Side-chain replacements in a minibinder against an archaeal TRASH domain-containing protein

The binder covers a mostly helical surface of a TRASH domain-containing protein from a Heimdallarchaeota archaeon, where nonpolar side chains lie among charged ones. All structures and binding outcomes here are computed rather than measured.

Target: MVSELKLDSMFRIQTLLLLKKDEAMSGYDIAKELERTTGKKPSSGKLYPFLHELREKKYIEEISDDSHGARSKSSYLLTDDGFELVRELITRMSNLLEARLEQLLESCHHCGVQLYDSKVTKQFDGKELLFCCEHCMSAFIEMKNKN

Starting binder, 94 residues: HEEERERRRRLREKLKKLFKKKELRELLEEFFDEFAEDFGFDDDDDSDDHRDDELFEFFFLVFSGFFKFDGEDPKAPKTKVFRIFFKLLKILDD

Structure prediction before any mutation:
Amino acid sequence: MVSELKLDSMFRIQTLLLLKKDEAMSGYDIAKELERTTGKKPSSGKLYPFLHELREKKYIEEISDDSHGARSKSSYLLTDDGFELVRELITRMSNLLEARLEQLLESCHHCGVQLYDSKVTKQFDGKELLFCCEHCMSAFIEMKNKN
Amino acid sequence: HEEERERRRRLREKLKKLFKKKELRELLEEFFDEFAEDFGFDDDDDSDDHRDDELFEFFFLVFSGFFKFDGEDPKAPKTKVFRIFFKLLKILDD
């Protein structure tokens, strides 16, 4: 649960998703990656206040880079708390997307019982999985076995 | 390093195929609206006219984030990612 941090914009969520625990990123690195992935470079007046908020709440840590003769550049890493925040965010987003997909499948079942009449069900790891045909079931099983 | 670039390229190609289907784009738009309401988005200007490109890149970052957790956390949402991805591909077949 993201209690005190407001993630009320695409920018904030995208920024948080770019941060890493094992690879530091400078503010310039983050801005460049956002521009590359969204086509829109955030202003410094938008990015750095958010980074300071994340640091103040201990979700990221600032690392000074003076090993290469310049102390003009700060980089940021997710802390353990920041890593858990990102994992909770991703899990929450996955749950919402899964719920929408299940609602769509049920909606297709309600709208076209004909569409859903040929579904295939399979118990897997204690969960009931629904497939539209045997091919989809077989493809899923093959994908799991390769993992 | 090079293996990660290839995985990102494959993911991007798969997502491009998924985003070409009108029914999937509509589902993702509904998901984004629910997501924005849940998180309290109040900026409607960015969500109106250019959502197709922004939605694609948003979901690319989300799915890329799932791979970030695969090798380090046994409780990672890898299984959920694969289930969601498989369900999206099933919708494309219909």
């Amino acid at each position: 649960m993201v209690s005190e941090l407001k993630l009320d914009s695409m920018f904030r969520i995208q920024t948080l998703l770019l941060l890493k625990k094992d690879e530091a990123m400078s503010g310039y690195d983050i801005a460049k990656e956002l521009e590359r992935t969204t086509g829109k470079k955030p202003s410094s007046g938008k990015l750095y206040p958010f980074l300071h908020e994340l640091r103040e709440k201990k979700y990221i840590e600032e690392i000074s880079d003076d090993s290469h003769g310049a102390r003009s550049k700060s980089s940021y890493l997710l802390t353990d708390d920041g890593f858990e925040l990102v994992r909770e965010l991703i899990t929450r987003m996955s749950n919402l997307l899964e719920a929408r997909l299940e609602q769509l499948l049920e909606s297709c079942h309600h709208c076209g019982v004909q569409l859903y009449d040929s579904k295939v069900t399979k118990q897997f790891d204690g969960k009931e999985l629904l497939f539209c045909c045997e091919h989809c079931m077989s493809a899923f099983i093959e994908m799991k076995n390769k993992n | 390093h090079e293996e990660e670039r290839e995985r990102r390229r494959r993911l991007r190609e798969k997502l491009k195929k998924l985003f070409k289907k009108k029914e999937l784009r509509e589902l993702l738009e509904e998901f984004f609206d629910e997501f924005a309401e849940d998180f309290g988005f109040d900026d409607d200007d960015d969500s109106d006219d250019h959502r197709d490109d922004e939605l694609f890149e948003f979901f690319f970052l989300v799915f890329s984030g799932f791979f970030k957790f695969d090798g380090e956390d046994p409780k990672a949402p890898k299984t959920k990612v694969f289930r969601i991805f498989f369900k999206l591909l099933k919708i494309l077949d219909d």

Each variant is made from, and compared with, the best design so far, initially the starting binder. Replacements are always in the binder.

In a word, the prediction for phenylalanine in place of Leu55, arginine in place of Glu57 and leucine in place of Phe86 is worse, by a wide margin. Glu57 originally rests against target Thr37, and Leu55 grazes target Met10. The variant cannot be placed reliably, leaving the cause open.

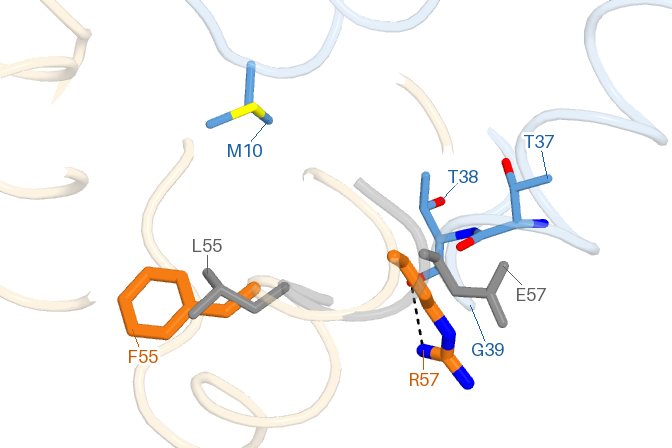
Arg57 and Phe55 near target Met10, Thr37 and Thr38, with old side chains gray, new ones orange and target residues blue. Each close-up shows one of several predicted models, with close polar atoms joined by dashes; the description keeps to bonds found in a majority of the models.

Introduce leucine in place of Asp73, histidine in place of Lys80 and isoleucine in place of Phe86, and predicted binding declines. Leucine cannot keep Asp73's salt bridge to target Arg87, but without a dependable model of the complex, no single replacement can be blamed.

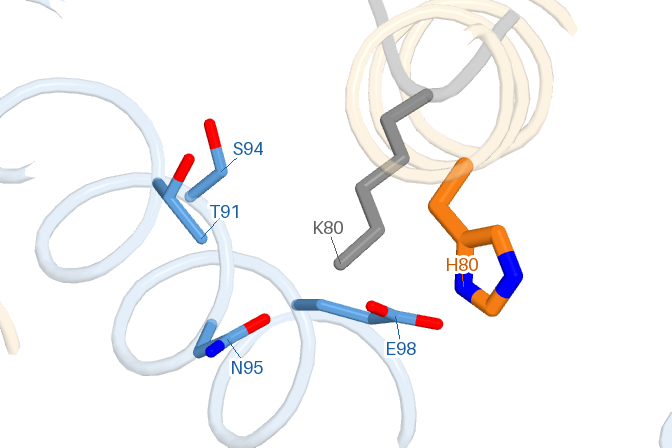
Histidine in place of Lys80, near target Ser94, Asn95 and Glu98.

Modelling aspartate in place of Arg83 gives essentially unaltered binding. Neither side chain in the fourth helix holds a steady target contact, which may explain why reversing the charge matters little.

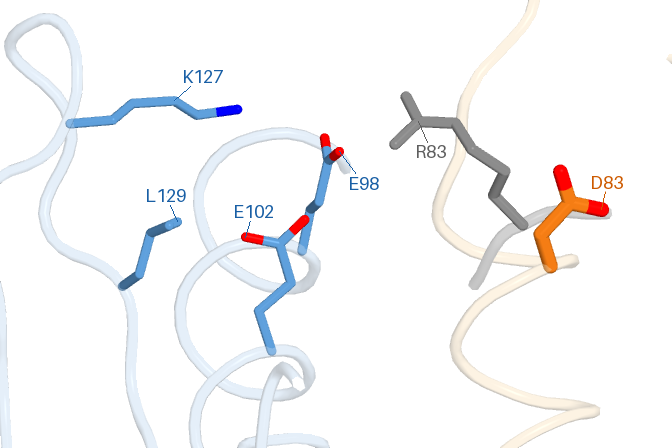
Aspartate in place of Arg83, near target Glu98, Glu102 and Lys127.

The next variant has glutamine in place of Phe39, isoleucine in place of Phe41 and leucine in place of Asp73. Predicted binding is about the same. Glutamine trades packing for hydrogen bonds to target Arg92 and the Leu7 backbone, while isoleucine keeps Phe41's partners, including target Met10 and Ile13. Leu73 lies against target Arg87, suggesting that the salt bridge is dispensable.

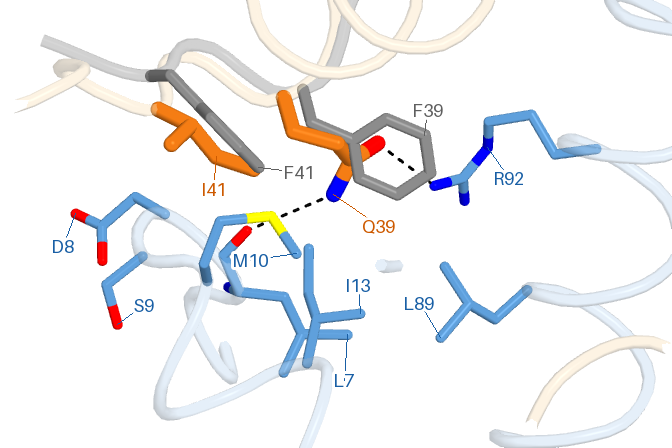
Gln39 and Ile41 beside target Leu7, Met10, Ile13 and Arg92.

For proline in place of Phe63, leucine in place of Phe66, arginine in place of Lys80 and phenylalanine in place of Lys87, the predicted verdict is worse. The original phenylalanines cover target Leu97, Ile90 and Ser94. Proline may disrupt the third helix, although the variant's position on the target is too uncertain to tell.

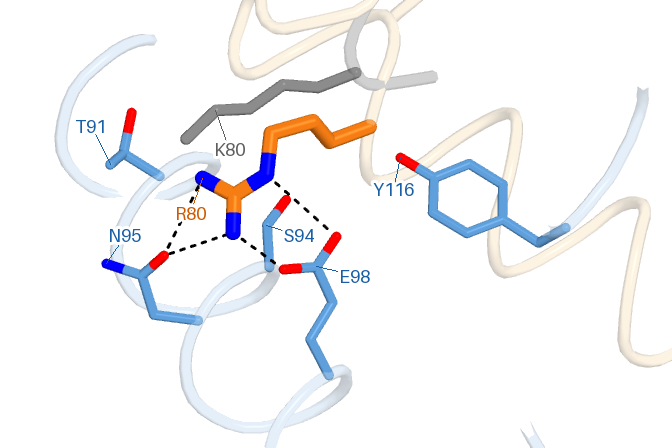
Arginine in place of Lys80, near target Ser94, Glu98 and Tyr116.

Put glutamine in place of both Glu34 and Leu88, leucine in place of Phe86 and serine in place of Lys90, and computed binding hardly shifts. Glu34's salt bridge to target Arg100 disappears, and position 88 moves from target Leu101 to Leu104. Positions 86 and 90 make no lasting contact before or after.

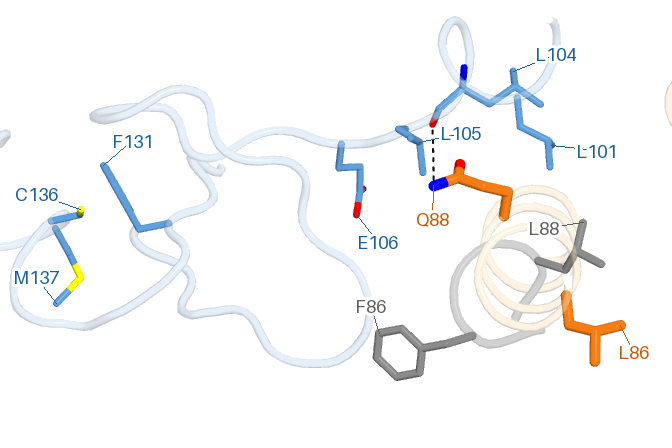
Gln88 and Leu86 with target Leu101, Leu104 and Leu105.

The model's result for alanine in place of Phe31 is greatly improved binding. Alanine still touches target Leu96 and Leu97, while binder Glu30 gains packing against target Arg100 and Glu34 reaches target Leu96 and Arg92. The smaller side chain probably lets the second helix settle closer. This becomes the best design so far.

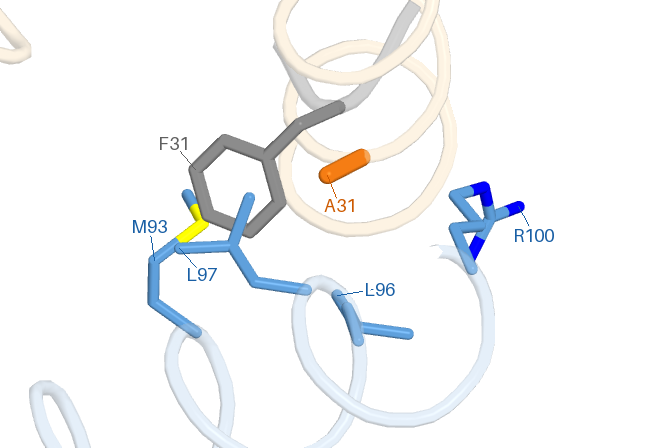
Alanine in place of Phe31, facing target Met93, Leu96 and Leu97.

Methionine in place of Phe35, asparagine in place of Asp38, lysine in place of Glu54 and isoleucine in place of Leu61 are examined together. Predicted binding is diminished. Position 35 loses target Ile13, position 38 exchanges its salt bridge to target Arg92 for hydrogen bonds, and Lys54 only brushes target Met10. Position 61 gives up target Leu18 and Thr37 for Leu17. Any of these could contribute.

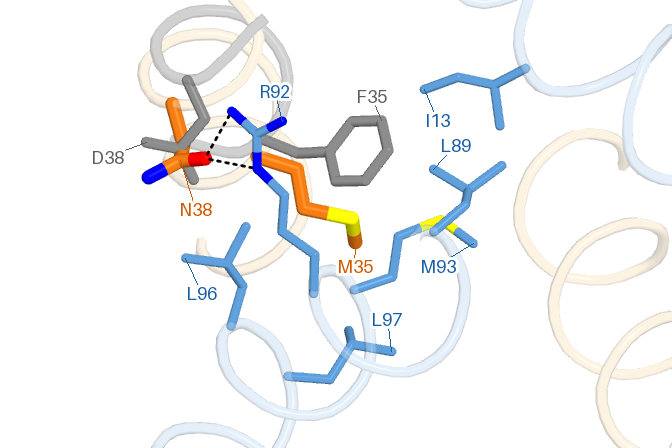
Met35 and Asn38 near target Ile13, Arg92, Met93 and Leu96.

Summed up, valine in place of Leu28, leucine in place of Phe35 and tyrosine in place of Glu54 are predicted to be better. Valine packs against target Leu97, which Leu28 only grazed, and tyrosine offers target Met10 an aromatic face. These may offset Leu35's narrower contact, confined to target Leu96. All three are carried forward.

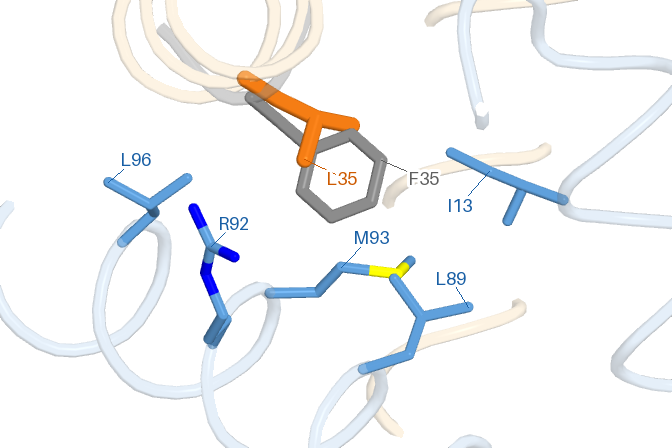
Leucine in place of Phe35, near target Ile13, Met93 and Leu96.

Introduce tyrosine in place of Phe59, and there is little shift in expected binding. Contact with target Leu97 becomes marginal, perhaps tolerably so because other binder residues also cover that leucine.

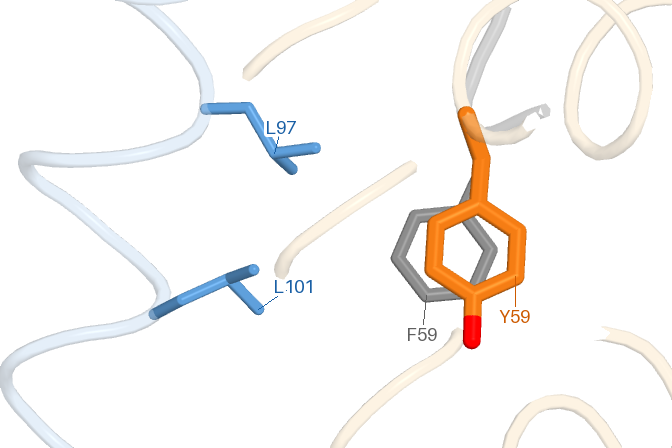
Tyrosine in place of Phe59, near target Leu97 and Leu101.

Modelled with glutamine in place of Leu27, tyrosine in place of Leu61 and histidine in place of Phe69, binding is severely impaired. Most partners remain, but the more polar Gln27 and His69 now face target Leu104 and the Phe83–Ile90 patch, respectively. Burying polar groups may be costly, and binder Tyr54 also loses target Met10.

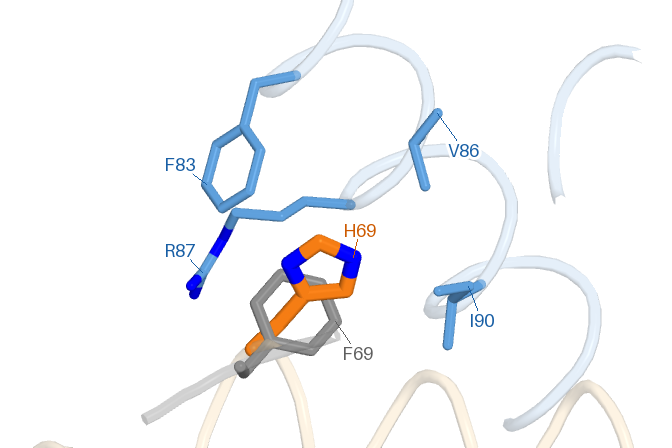
Histidine in place of Phe69, against target Phe83, Val86, Arg87 and Ile90.

Here leucine in place of Phe69 is examined alone. Predicted binding is largely unaffected. Leucine retains target Phe83, Arg87 and Ile90, so this patch apparently does not require an aromatic ring.

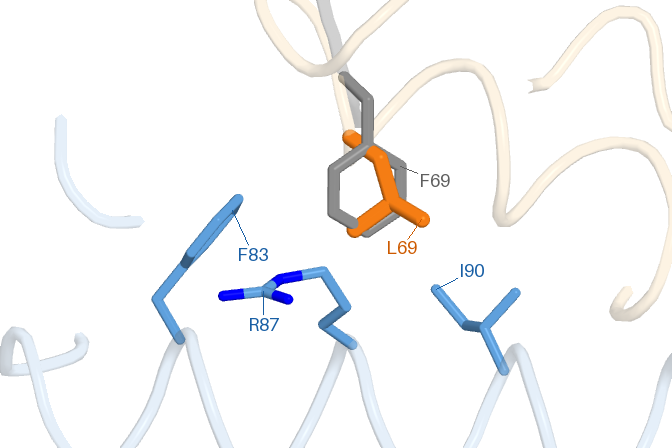
Leucine in place of Phe69, against target Phe83, Arg87 and Ile90.

The computed verdict on alanine in place of Phe39, glutamine in place of Phe41 and methionine in place of Phe69 is far worse. No reliable complex emerges. The rings covered target Leu7 and Leu89, Met10 and Ile13, and Phe83 and Ile90, respectively. Each has proved replaceable, so these particular side chains, or their combination, may provide too little nonpolar packing.

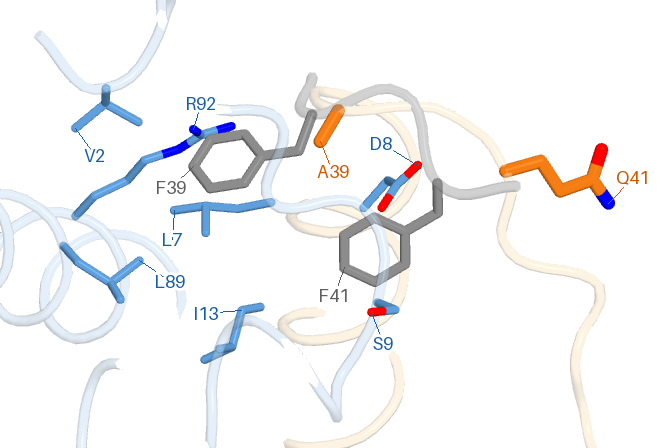
Ala39 and Gln41 near target Leu7, Ile13, Leu89 and Arg92.

Bring in leucine in place of Val62, arginine in place of Val81 and isoleucine in place of Leu88, and predicted binding falls sharply. Arg81 forms a salt bridge with target Glu98, but the binder shifts: position 62 loses target Leu97, and position 88 loses target Leu101 and Leu105. Crowding by the larger Leu62 is one possible cause.

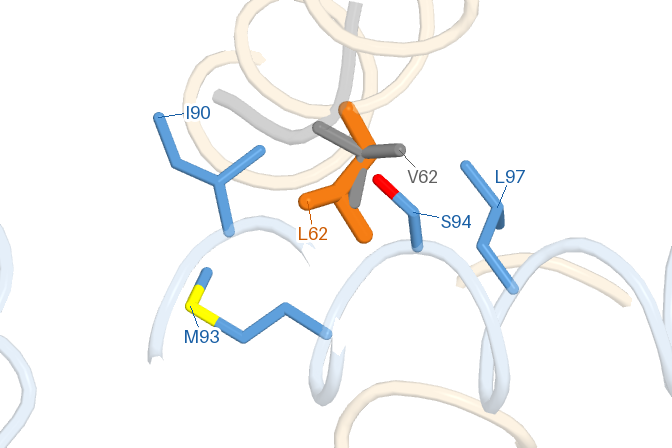
Leucine in place of Val62, near target Met93, Ser94 and Leu97.

Model output for phenylalanine in place of Leu35, glutamine in place of both Glu57 and Ile91, and alanine in place of Lys87 shows improved binding. The restored ring adds target Ile13, Leu89 and Met93 to Leu96. Gln91, where isoleucine made scant contact, hydrogen-bonds to the target backbone at Leu104 and Glu106. Ala87 meets target Tyr116 instead of Leu105, while position 57 loosens its contacts. The credit cannot be divided, and all four are kept.

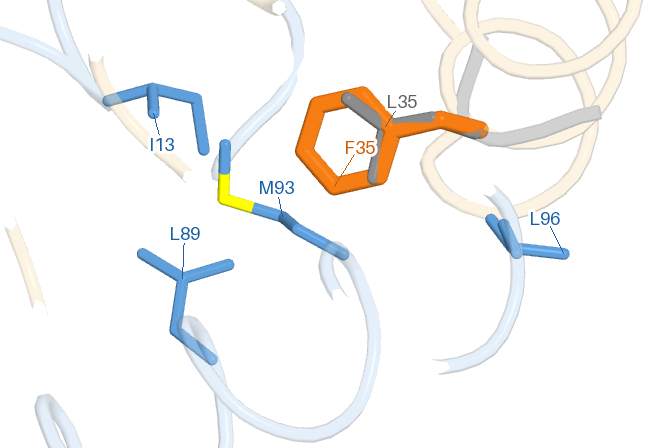
Phenylalanine in place of Leu35, against target Ile13, Leu89, Met93 and Leu96.

This last variant is the best overall, with a confidently modelled interface and far better predicted binding than the start. It carries Val28, Ala31, Tyr54, Gln57, Ala87 and Gln91.

Final binder: HEEERERRRRLREKLKKLFKKKELRELVEEAFDEFAEDFGFDDDDDSDDHRDDYLFQFFFLVFSGFFKFDGEDPKAPKTKVFRIFFALLKQLDD

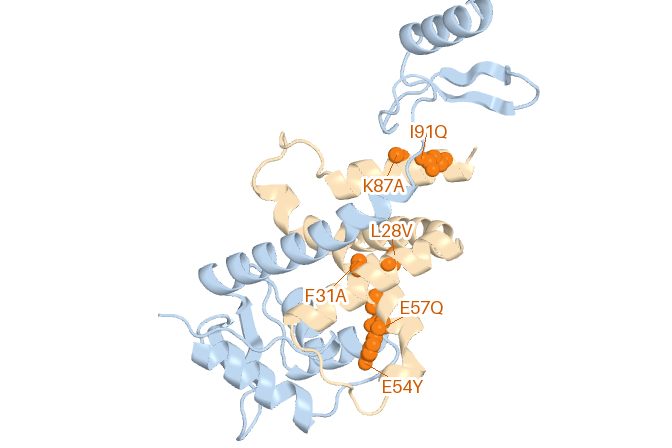
The final complex, with the target pale blue, the binder pale orange and side chains that differ from the start as orange spheres.

The predictions favor nonpolar coverage of this target, with side chains sized to fit. The clearest preference is for a small residue at binder position 31, against target Leu96 and Leu97. Around it, the favored design uses Val28 and Val62 on target Leu97, Phe35 on target Ile13 and Met93, and Phe41 and Tyr54 on target Met10. Binder Leu27 and Leu88 cover target Leu104, and Gln91 bonds to the adjoining backbone. Phenylalanine or leucine suits position 69, over target Phe83 and Ile90, while individual salt bridges appear negotiable. The predictions disfavor a bulky ring at 31 and, less certainly because these came in combinations, proline at 63, a larger residue at 62 and polar side chains at 27, 41 and 69.